# Reading an antibody interface on a Cercospora thioredoxin domain

The target is a thioredoxin domain-containing protein from Cercospora: MAVELENKKQYDELIASTPTVIVFAHANYTANSRTFKSHFNSVAEEKSADGKVAFAWYDAFDADDVNAELVVRTFPAYFVFQDGKRTKSVLSSLANPKQLDADVAELVG

The starting binder is an antibody Fv, with heavy and light chains: VH: EVQLVQSGAEVKKPGSSVKVSCKASGYTFTDYIMNWVRQAPGQGLEWMGEIFPKKNRTFYAQKFQGRVTITADKSTSTAYMELSSLRSEDTAVYYCARVELDENDLQYMAYWGQGTTVTVSS VL: DIQMTQSPSSLSASVGDRVTITCRISENAGNNLAWYQQKPGKAPKLLIYAASNLEDGVPSRFSGSGSGTDFTLTISSLQPEDFATYYCQHDSASTVTFGQGTKLEIK

Folding the sequences together gives this model.
């Protein structure tokens, strides 16, 4: 149940209206970003029903305005927002399936 | 075999611009990010920016934002770095380097051009 | 602002010595660190990527270790061709940063 953000308006609205959000920056040209996207979507399907964390992603080469806000040049990357504030940035080699699982468990638990 | 061949040495006056070329061969030029890195005499390495030719996507180091322009010509497999408003501290060897991705998409540079010396003097 | 500090800035050593060079990064880099060797007048040469992976064609006397903020390049038995300057490099989501370099000279 991950939401694709197509533009900055959708990004701003989600961050403002949702207590806890994870936003994943995707670029299709890297294998790890494609693999992470599959895992991210699986976690979103499993954990969205708890109602505690919303899951969103964007294509950094399509949603230019979102990526200009987050300024991501290496992929994958994800960010945690709580009450409209970015509380965590997980970048480069640290943005992997195990790290996502740990962060989600902390946020849900 | 991967080769990156850069343009020849340049001598420039302060306030002018320089454009260095990097011609790539032995691989699919548009599939790899190209970095530009410089080294002042007796100093360390300094990243200037990058281009992904397939998407024409650039990123510049904050220090060079507004003075550097990185471009690519897909038809000639050539990357360019242009630095404007030159000052004496821009005297350096300028390198292009192809970005490699490991299995976890960590970036590193295994292939470098031979370097282009740019001297800025009055 | 990512800061990378190599230690030492320079050292003198003899052929056959074991040498260690360290790189400290101001953020958690995981294993996202590479090591380069550079000889005067030449482009840098990749030695190690992803903290510990030896690049093809690099002698096995070179090794890398560490994760997070502290990384080490080790040369187990110096050879004459190893006298050079060594750089660490980190690739973050916002920038690419090099350490200031470590110059290794003949004692």
């Amino acid at each position: 149940m991950a939401v694709e953000l197509e533009n900055k308006k959708q990004y701003d609205e989600l961050i403002a209206s949702t207590p806890t959000v994870i936003v994943f920056a995707h670029a299709n040209y890297t294998a790890n970003s494609r693999t992470f996207k599959s895992h991210f979507n699986s976690v979103a399907e499993e954990k969205s029903a708890d109602g505690k964390v919303a899951f969103a992603w964007y294509d950094a080469f399509d949603a230019d305005d979102v990526n200009a806000e987050l300024v991501v040049r290496t992929f994958p990357a994800y960010f945690v927002f709580q009450d409209g504030k970015r509380t965590k940035s997980v970048l480069s080699s640290l943005a992997n399936p195990k790290q996502l699982d740990a962060d989600v468990a902390e946020l849900v638990g | 075999e991967v080769q990156l061949v850069q343009s020849g040495a340049e001598v420039k006056k302060p306030g002018s611009s320089v454009k260095v070329s990097c011609k790539a061969s032995g691989y699919t030029f548009t599939d790899y990010i190209m970095n530009w890195v410089r080294q002042a005499p007796g100093q360390g390495l300094e990243w200037m920016g990058e281009i992904f030719p397939k998407k024409n996507r650039t990123f510049y180091a904050q220090k060079f934002q507004g003075r550097v322009t990185i471009t690519a010509d897909k038809s000639t497999s050539t990357a360019y770095m242009e630095l404007s408003s030159l000052r004496s501290e821009d005297t350096a060897v300028y390198y292009c380097a192809r970005v490699e991705l490991d299995e976890n998409d960590l970036q590193y540079m295994a292939y470098w051009g031979q370097g282009t010396t740019v001297t800025v003097s009055s | 602002d990512i800061q990378m500090t190599q230690s030492p800035s320079s050292l003198s050593a003899s052929v056959g010595d074991r040498v260690t060079i360290t790189c400290r990064i101001s953020e958690n880099a995981g294993n996202n660190l590479a090591w380069y060797q550079q000889k005067p007048g030449k482009a840098p040469k990749l030695l190690i990527y992803a903290a510990s992976n030896l690049e093809d064609g690099v002698p096995s006397r070179f090794s890398g270790s560490g994760s997070g903020t502290d990384f080490t390049l080790t040369i187990s038995s110096l050879q004459p061709e190893d006298f050079a300057t060594y750089y660490c490099q980190h690739d973050s989501a916002s920038t690419v940063t090099f350490g200031q370099g470590t110059k290794l000279e003949i004692k």

Residues are numbered sequentially along each chain, not by an antibody scheme. All structures and binding effects here come from computation, not experiment.

The target's site includes the aromatic loop residues Tyr29 and Phe61, polar Thr30 and Asn32, acidic Asp64, a loop from Val71 to Phe75, and Leu91 on a strand. Heavy CDR2 covers the aromatics and heavy CDR3 meets Thr30 and Asn32, while both chains surround Arg73. The starting design is the first running best.

## The aromatic patch and its neighbours

The first variant has valine in place of heavy Phe52, which rests against target Tyr29 and Phe61, and arginine in place of light Gly30, which grazes target Ser93 and Leu94. Predicted binding strength seems lower than for the running best. The variant cannot be placed reliably on the target. Valine may be too short to span the aromatics, but the arginine could also be responsible.

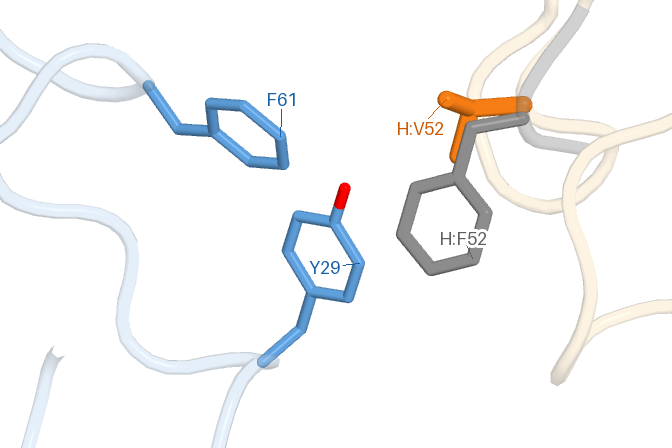
Valine in place of heavy Phe52, overlaid on the earlier pose near target Tyr29 and Phe61, with the old side chain gray, the new one orange and target residues blue. Each close-up shows one of several predicted models, with close polar atoms joined by dashes; only those that persist from model to model count as bonds in the text.

Next come histidine in place of heavy Leu101, which has no lasting target contact, and threonine in place of light Asn28, which touches target Leu94. If you make these mutations, predicted binding goes down. The pose is again uncertain, so contacts offer no explanation.

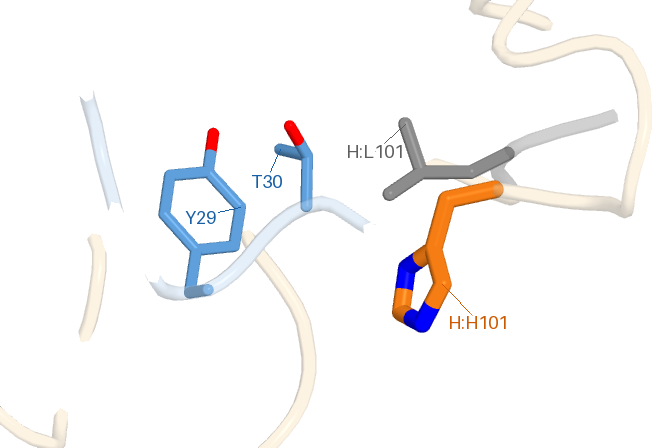
Histidine in place of heavy Leu101, overlaid on the earlier pose near target Tyr29 and Thr30.

Another variant has arginine in place of heavy Phe52, the ring against target Tyr29 and Phe61, and threonine in place of heavy Asp105, which hydrogen-bonds to target Thr30 and the Asn32 backbone. Binding-wise, it is predicted to be impaired. No trustworthy pose emerges, perhaps because an aromatic contact and a polar anchor are disturbed together.

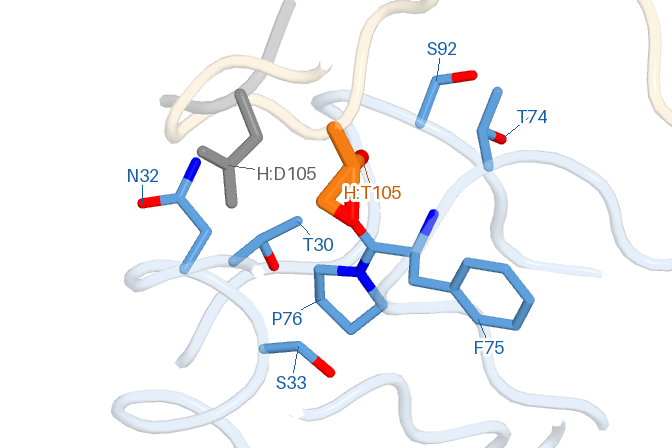
Threonine in place of heavy Asp105, with target residues including Thr30, Asn32 and Ser33.

Now take tyrosine in place of heavy Lys55, which lies against target Phe61, and aspartate in place of heavy Asn104, whose backbone bonds to target Asn32. My guess from the modelling is that this pair greatly strengthens binding. Tyr55 reaches both Tyr29 and Phe61 and Asp104 keeps the backbone bond, though heavy Leu106 slips off target Ser93. A ring plausibly suits this patch better than a charged chain, but neither mutation is tested alone. This becomes the running best.

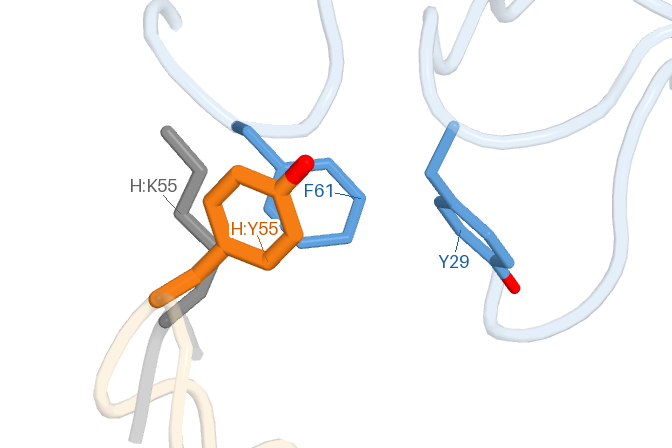
Tyrosine in place of heavy Lys55, beside target Tyr29 and Phe61.

## The CDR3 loops and the rim of the site

The next variant has isoleucine in place of heavy Leu101, now brushing target Tyr29, and arginine in place of light Ser94, which skims target Val71 and Arg73. The predicted call is little difference. Ile101 stays marginal, while Arg94 bonds to the backbone of target Leu70 but approaches target Arg86. Charge repulsion may cancel the new bond. The running best stands.

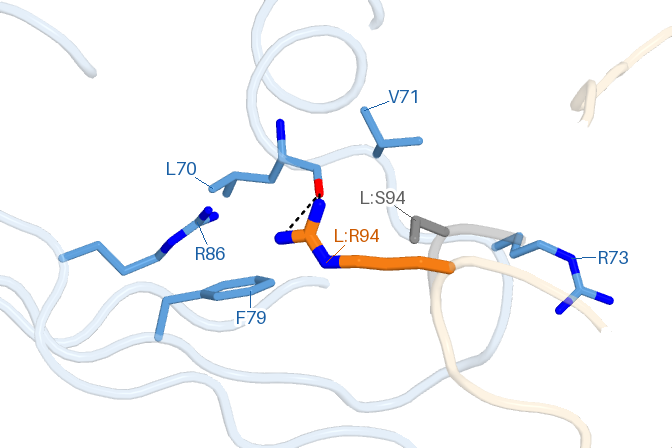
Arginine in place of light Ser94, with target Leu70, Val71, Arg73, Phe79 and Arg86.

Consider glutamine in place of heavy Leu106, only just reaching target Ser92 and Ser93, and asparagine in place of light Ala93, which touches target Leu91 and shares a backbone bond with Arg73. Predicted binding strength seems higher than for the running best. Gln106 hydrogen-bonds to target Ser93. Light Asn93 keeps the Leu91 contact, but the Arg73 bond is not seen here, nor is the bond from heavy Asp104 to target Asn32. These contacts do not settle which mutation helps. Both carry forward.

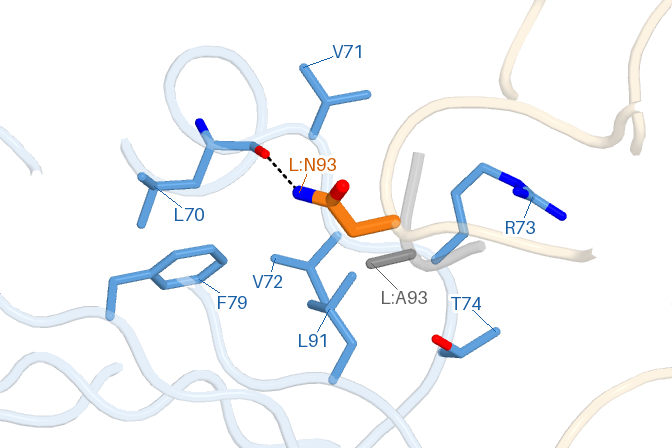
Asparagine in place of light Ala93, with target Leu70 through Thr74, Phe79 and Leu91.

Then come valine in place of heavy Tyr108 and alanine in place of light Asn32, neither of which holds a contact with the target. If you make these mutations, predicted binding stays about where it is. The replacements make no stable contacts either, which probably explains the tolerance, although heavy Glu103 loses a backbone bond to target Asn32. Neither is kept.

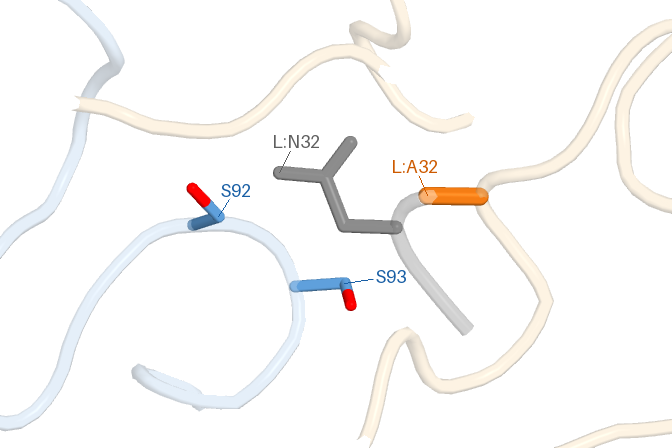
Alanine in place of light Asn32, near target Ser92 and Ser93.

A single mutation follows: threonine in place of heavy Gln106, the hydrogen-bond partner of target Ser93. Binding-wise, this variant is predicted to be improved. Thr106 has no lasting target contact, but its neighbours shift. Heavy Asp104 regains its backbone bond to target Asn32 and heavy Asp105 settles against Ala31, while heavy Glu103 and Asp105 each give up a bond to Asn32. The shorter, branched side chain may help indirectly by reseating the loop. This is the new running best.

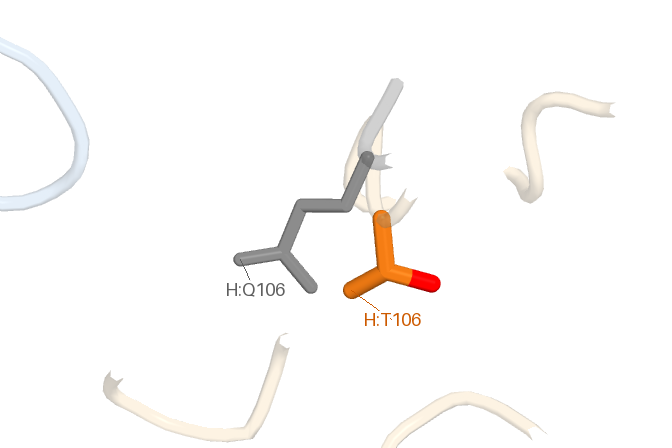
Threonine in place of heavy Gln106, with the old binder overlaid on the new pose and no target residue near enough to draw.

## The Arg73 loop and the Thr30 to Asn32 stretch

The next variant has lysine in place of heavy Arg57 and leucine in place of heavy Phe59. Arg57 forms a salt bridge with target Asp64, bonds to the Ala60 backbone and leans on Phe61, while Phe59 covers target Val72 and Arg73. My guess from the modelling is that the pair greatly weakens binding. Lys57 retains only the salt bridge and Leu59 only the Arg73 contact, and light Asn93 and Thr95 lose backbone bonds to Arg73. Preserving charge and hydrophobicity is apparently not enough: the flat guanidinium and ring may matter for their shapes.

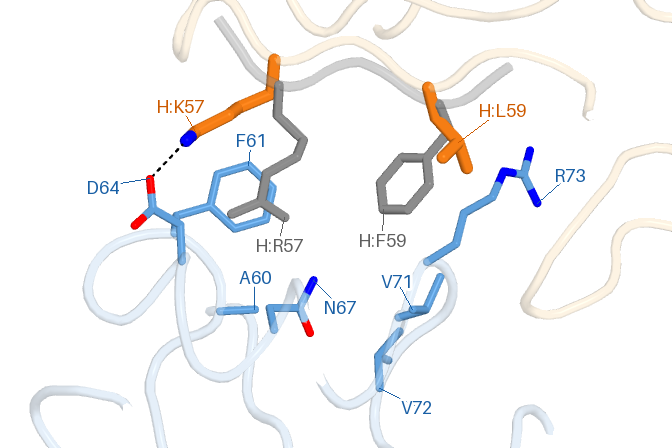
Lysine in place of heavy Arg57 and leucine in place of heavy Phe59, with target residues including Phe61, Asp64, Val72 and Arg73.

Now take arginine in place of heavy Asp105, which bonds to target Thr30 and the backbone of Ala31 and Asn32, with asparagine in place of light Asp91, a salt-bridge partner of target Arg73. The predicted call is worse. Asn91 still hydrogen-bonds to Arg73, but Arg105 finds no stable partner. Other contacts rearrange, with heavy Ile33 and Leu101 leaving target Tyr29. Arginine probably cannot replace a short hydrogen-bond acceptor at 105, though the lost salt bridge is a confounder.

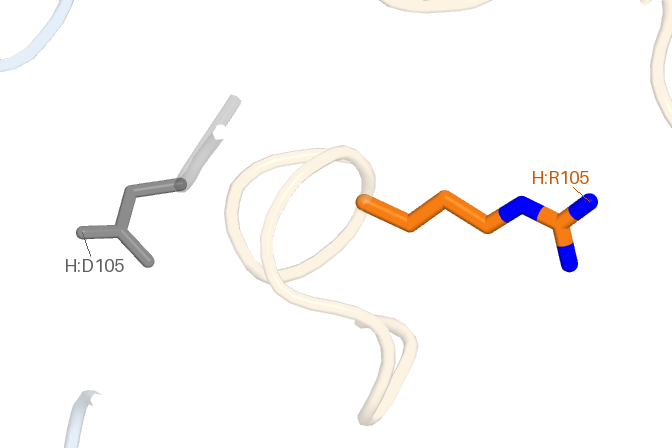
Arginine in place of heavy Asp105, with the old binder overlaid on the new pose and no target residue within drawing range.

Next is tyrosine in place of light Asn93, alone. In the running best, this asparagine bonds to the backbone of target Val71, Arg73 and Thr74 and to the Thr74 side chain, and touches Leu91. Predicted binding strength seems far lower than for the running best. Tyr93 contacts target Val72, Phe79, Ser89 and Leu91, but only its backbone bond to Arg73 survives. Added packing apparently cannot repay the loss of the amide's hydrogen bonds.

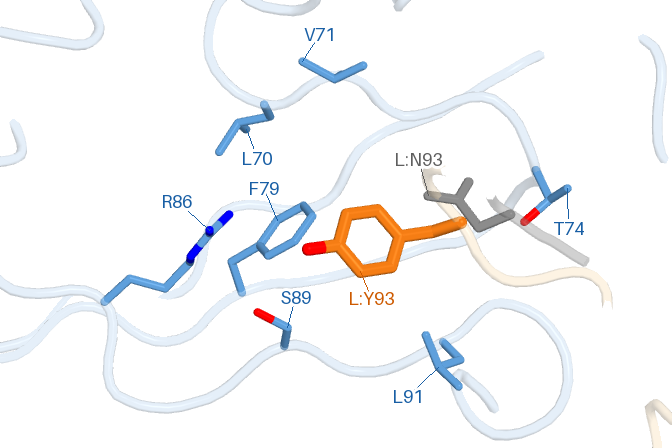
Tyrosine in place of light Asn93, with target residues including Val71, Thr74, Phe79, Ser89 and Leu91.

Another variant has lysine in place of heavy Asp105, bonded along target Thr30 to Asn32, and phenylalanine in place of light Asn93, bonded along target Val71 to Thr74. If you make these mutations, predicted binding goes down. Lys105 disengages, and Phe93 sits much as tyrosine does. Both sets of side-chain hydrogen bonds disappear, so either loss could contribute.

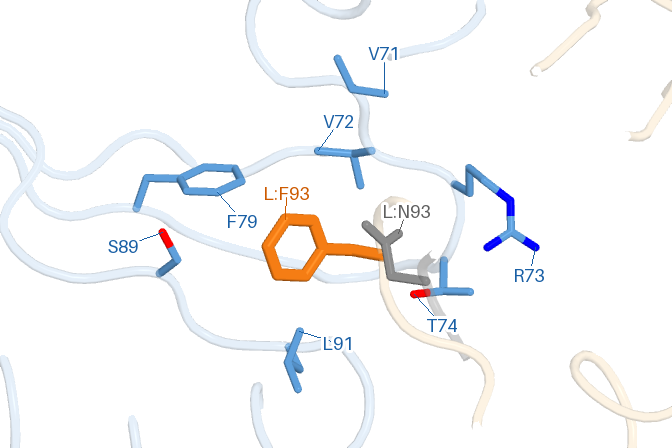
Phenylalanine in place of light Asn93, with target Val71 through Thr74, Phe79, Ser89 and Leu91.

Consider tyrosine in place of heavy Phe59, which covers target Val72 and Arg73, with asparagine in place of light Asp91, still salt-bridged to Arg73. Binding-wise, this variant is predicted to be improved. Tyr59 preserves the ring's contacts and adds hydrogen bonds to target Asn67 and the Val72 backbone, while Asn91 hydrogen-bonds to Arg73. The hydroxyl is a plausible source of the gain, though it is not isolated. Both mutations enter the running best.

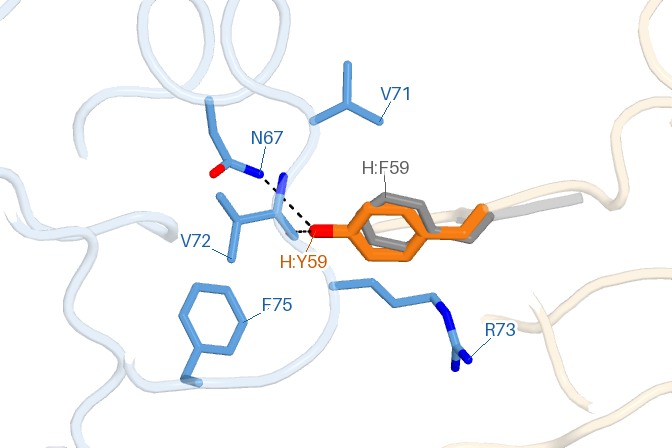
Tyrosine in place of heavy Phe59, with target Asn67, Val71, Val72, Arg73 and Phe75.

Then come arginine in place of heavy Glu103, which grazes target Ala31, and serine in place of light Asn93, with its bonds to target Val71, Arg73 and Thr74. My guess from the modelling is that these greatly weaken binding. Arg103 remains peripheral, Ser93 keeps only the Leu91 contact, and heavy Trp47 loses touch with Arg73. Serine is polar but probably too short to stand in for the amide; the charge reversal at 103 may also contribute.

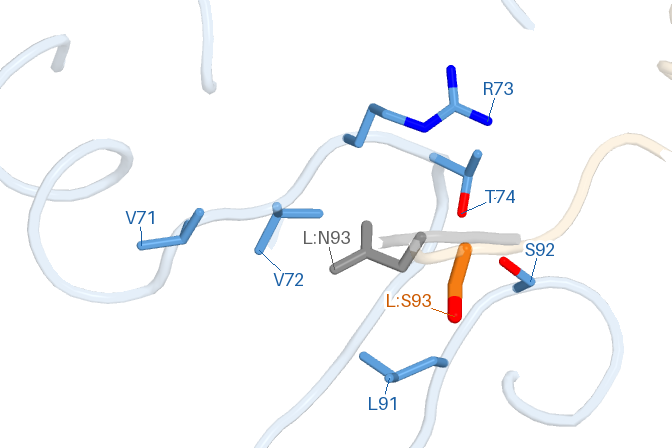
Serine in place of light Asn93, with target Val71 through Thr74, Leu91 and Ser92.

A further variant has leucine in place of light Asn93, hydrogen-bonded to that same loop, and tryptophan in place of light Ser94, which skims target Arg73. The predicted call is far worse. Leu93 touches target Val72 and Leu91, and Trp94 touches Val71 and Leu91, but neither forms a hydrogen bond. Leucine approximates asparagine's size, which suggests that filling the space is insufficient, although tryptophan's bulk may share the blame.

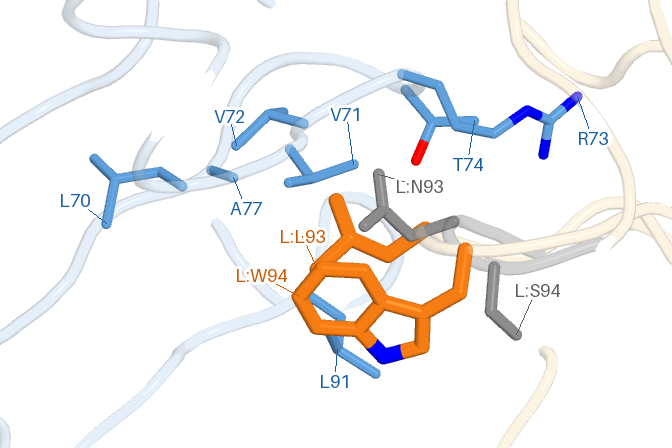
Leucine in place of light Asn93 and tryptophan in place of light Ser94, with target residues including Val71, Val72, Arg73 and Leu91.

## The whole interface

The overall best design carries heavy Tyr55, Tyr59, Asp104 and Thr106 with light Asn91 and Asn93. It has a confidently modelled interface and is predicted to bind far better than the start.

Its sequence is: VH: EVQLVQSGAEVKKPGSSVKVSCKASGYTFTDYIMNWVRQAPGQGLEWMGEIFPKYNRTYYAQKFQGRVTITADKSTSTAYMELSSLRSEDTAVYYCARVELDEDDTQYMAYWGQGTTVTVSS VL: DIQMTQSPSSLSASVGDRVTITCRISENAGNNLAWYQQKPGKAPKLLIYAASNLEDGVPSRFSGSGSGTDFTLTISSLQPEDFATYYCQHNSNSTVTFGQGTKLEIK

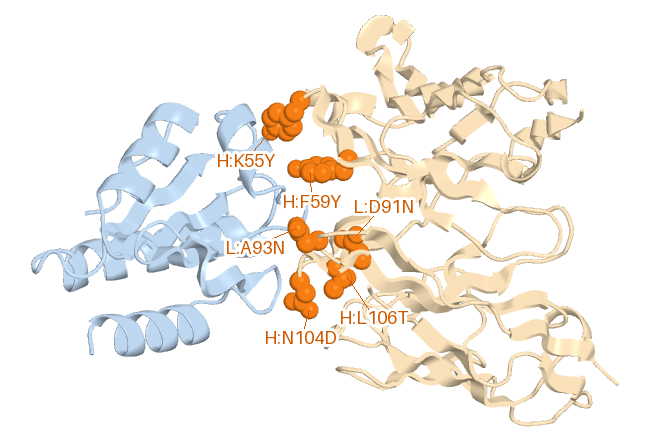
The final complex, with the target pale blue, the binder pale orange and side chains that differ from the start as orange spheres.

The predictions favor aromatic rings at heavy 52 and 55 over the target's Tyr29 and Phe61 patch, arginine at heavy 57 reaching Asp64 and the Ala60 backbone, and tyrosine at heavy 59 joining Val72 to Asn67. Along target Thr30 to Asn32, they favor aspartate at heavy 105, with threonine beside it at 106. Target Arg73 is held by heavy Trp47 and Glu50 and by light CDR3, where a neutral amide can serve at 91. Most of these preferences rest on paired mutations or unchanged contacts.

The clearest preference is for asparagine at light 93, whose amide bonds to the target's Val71 to Thr74 loop. The predictions argue against aromatic, aliphatic or shorter residues there, long positive side chains at heavy 105, and giving up the rings at heavy 52 and 59.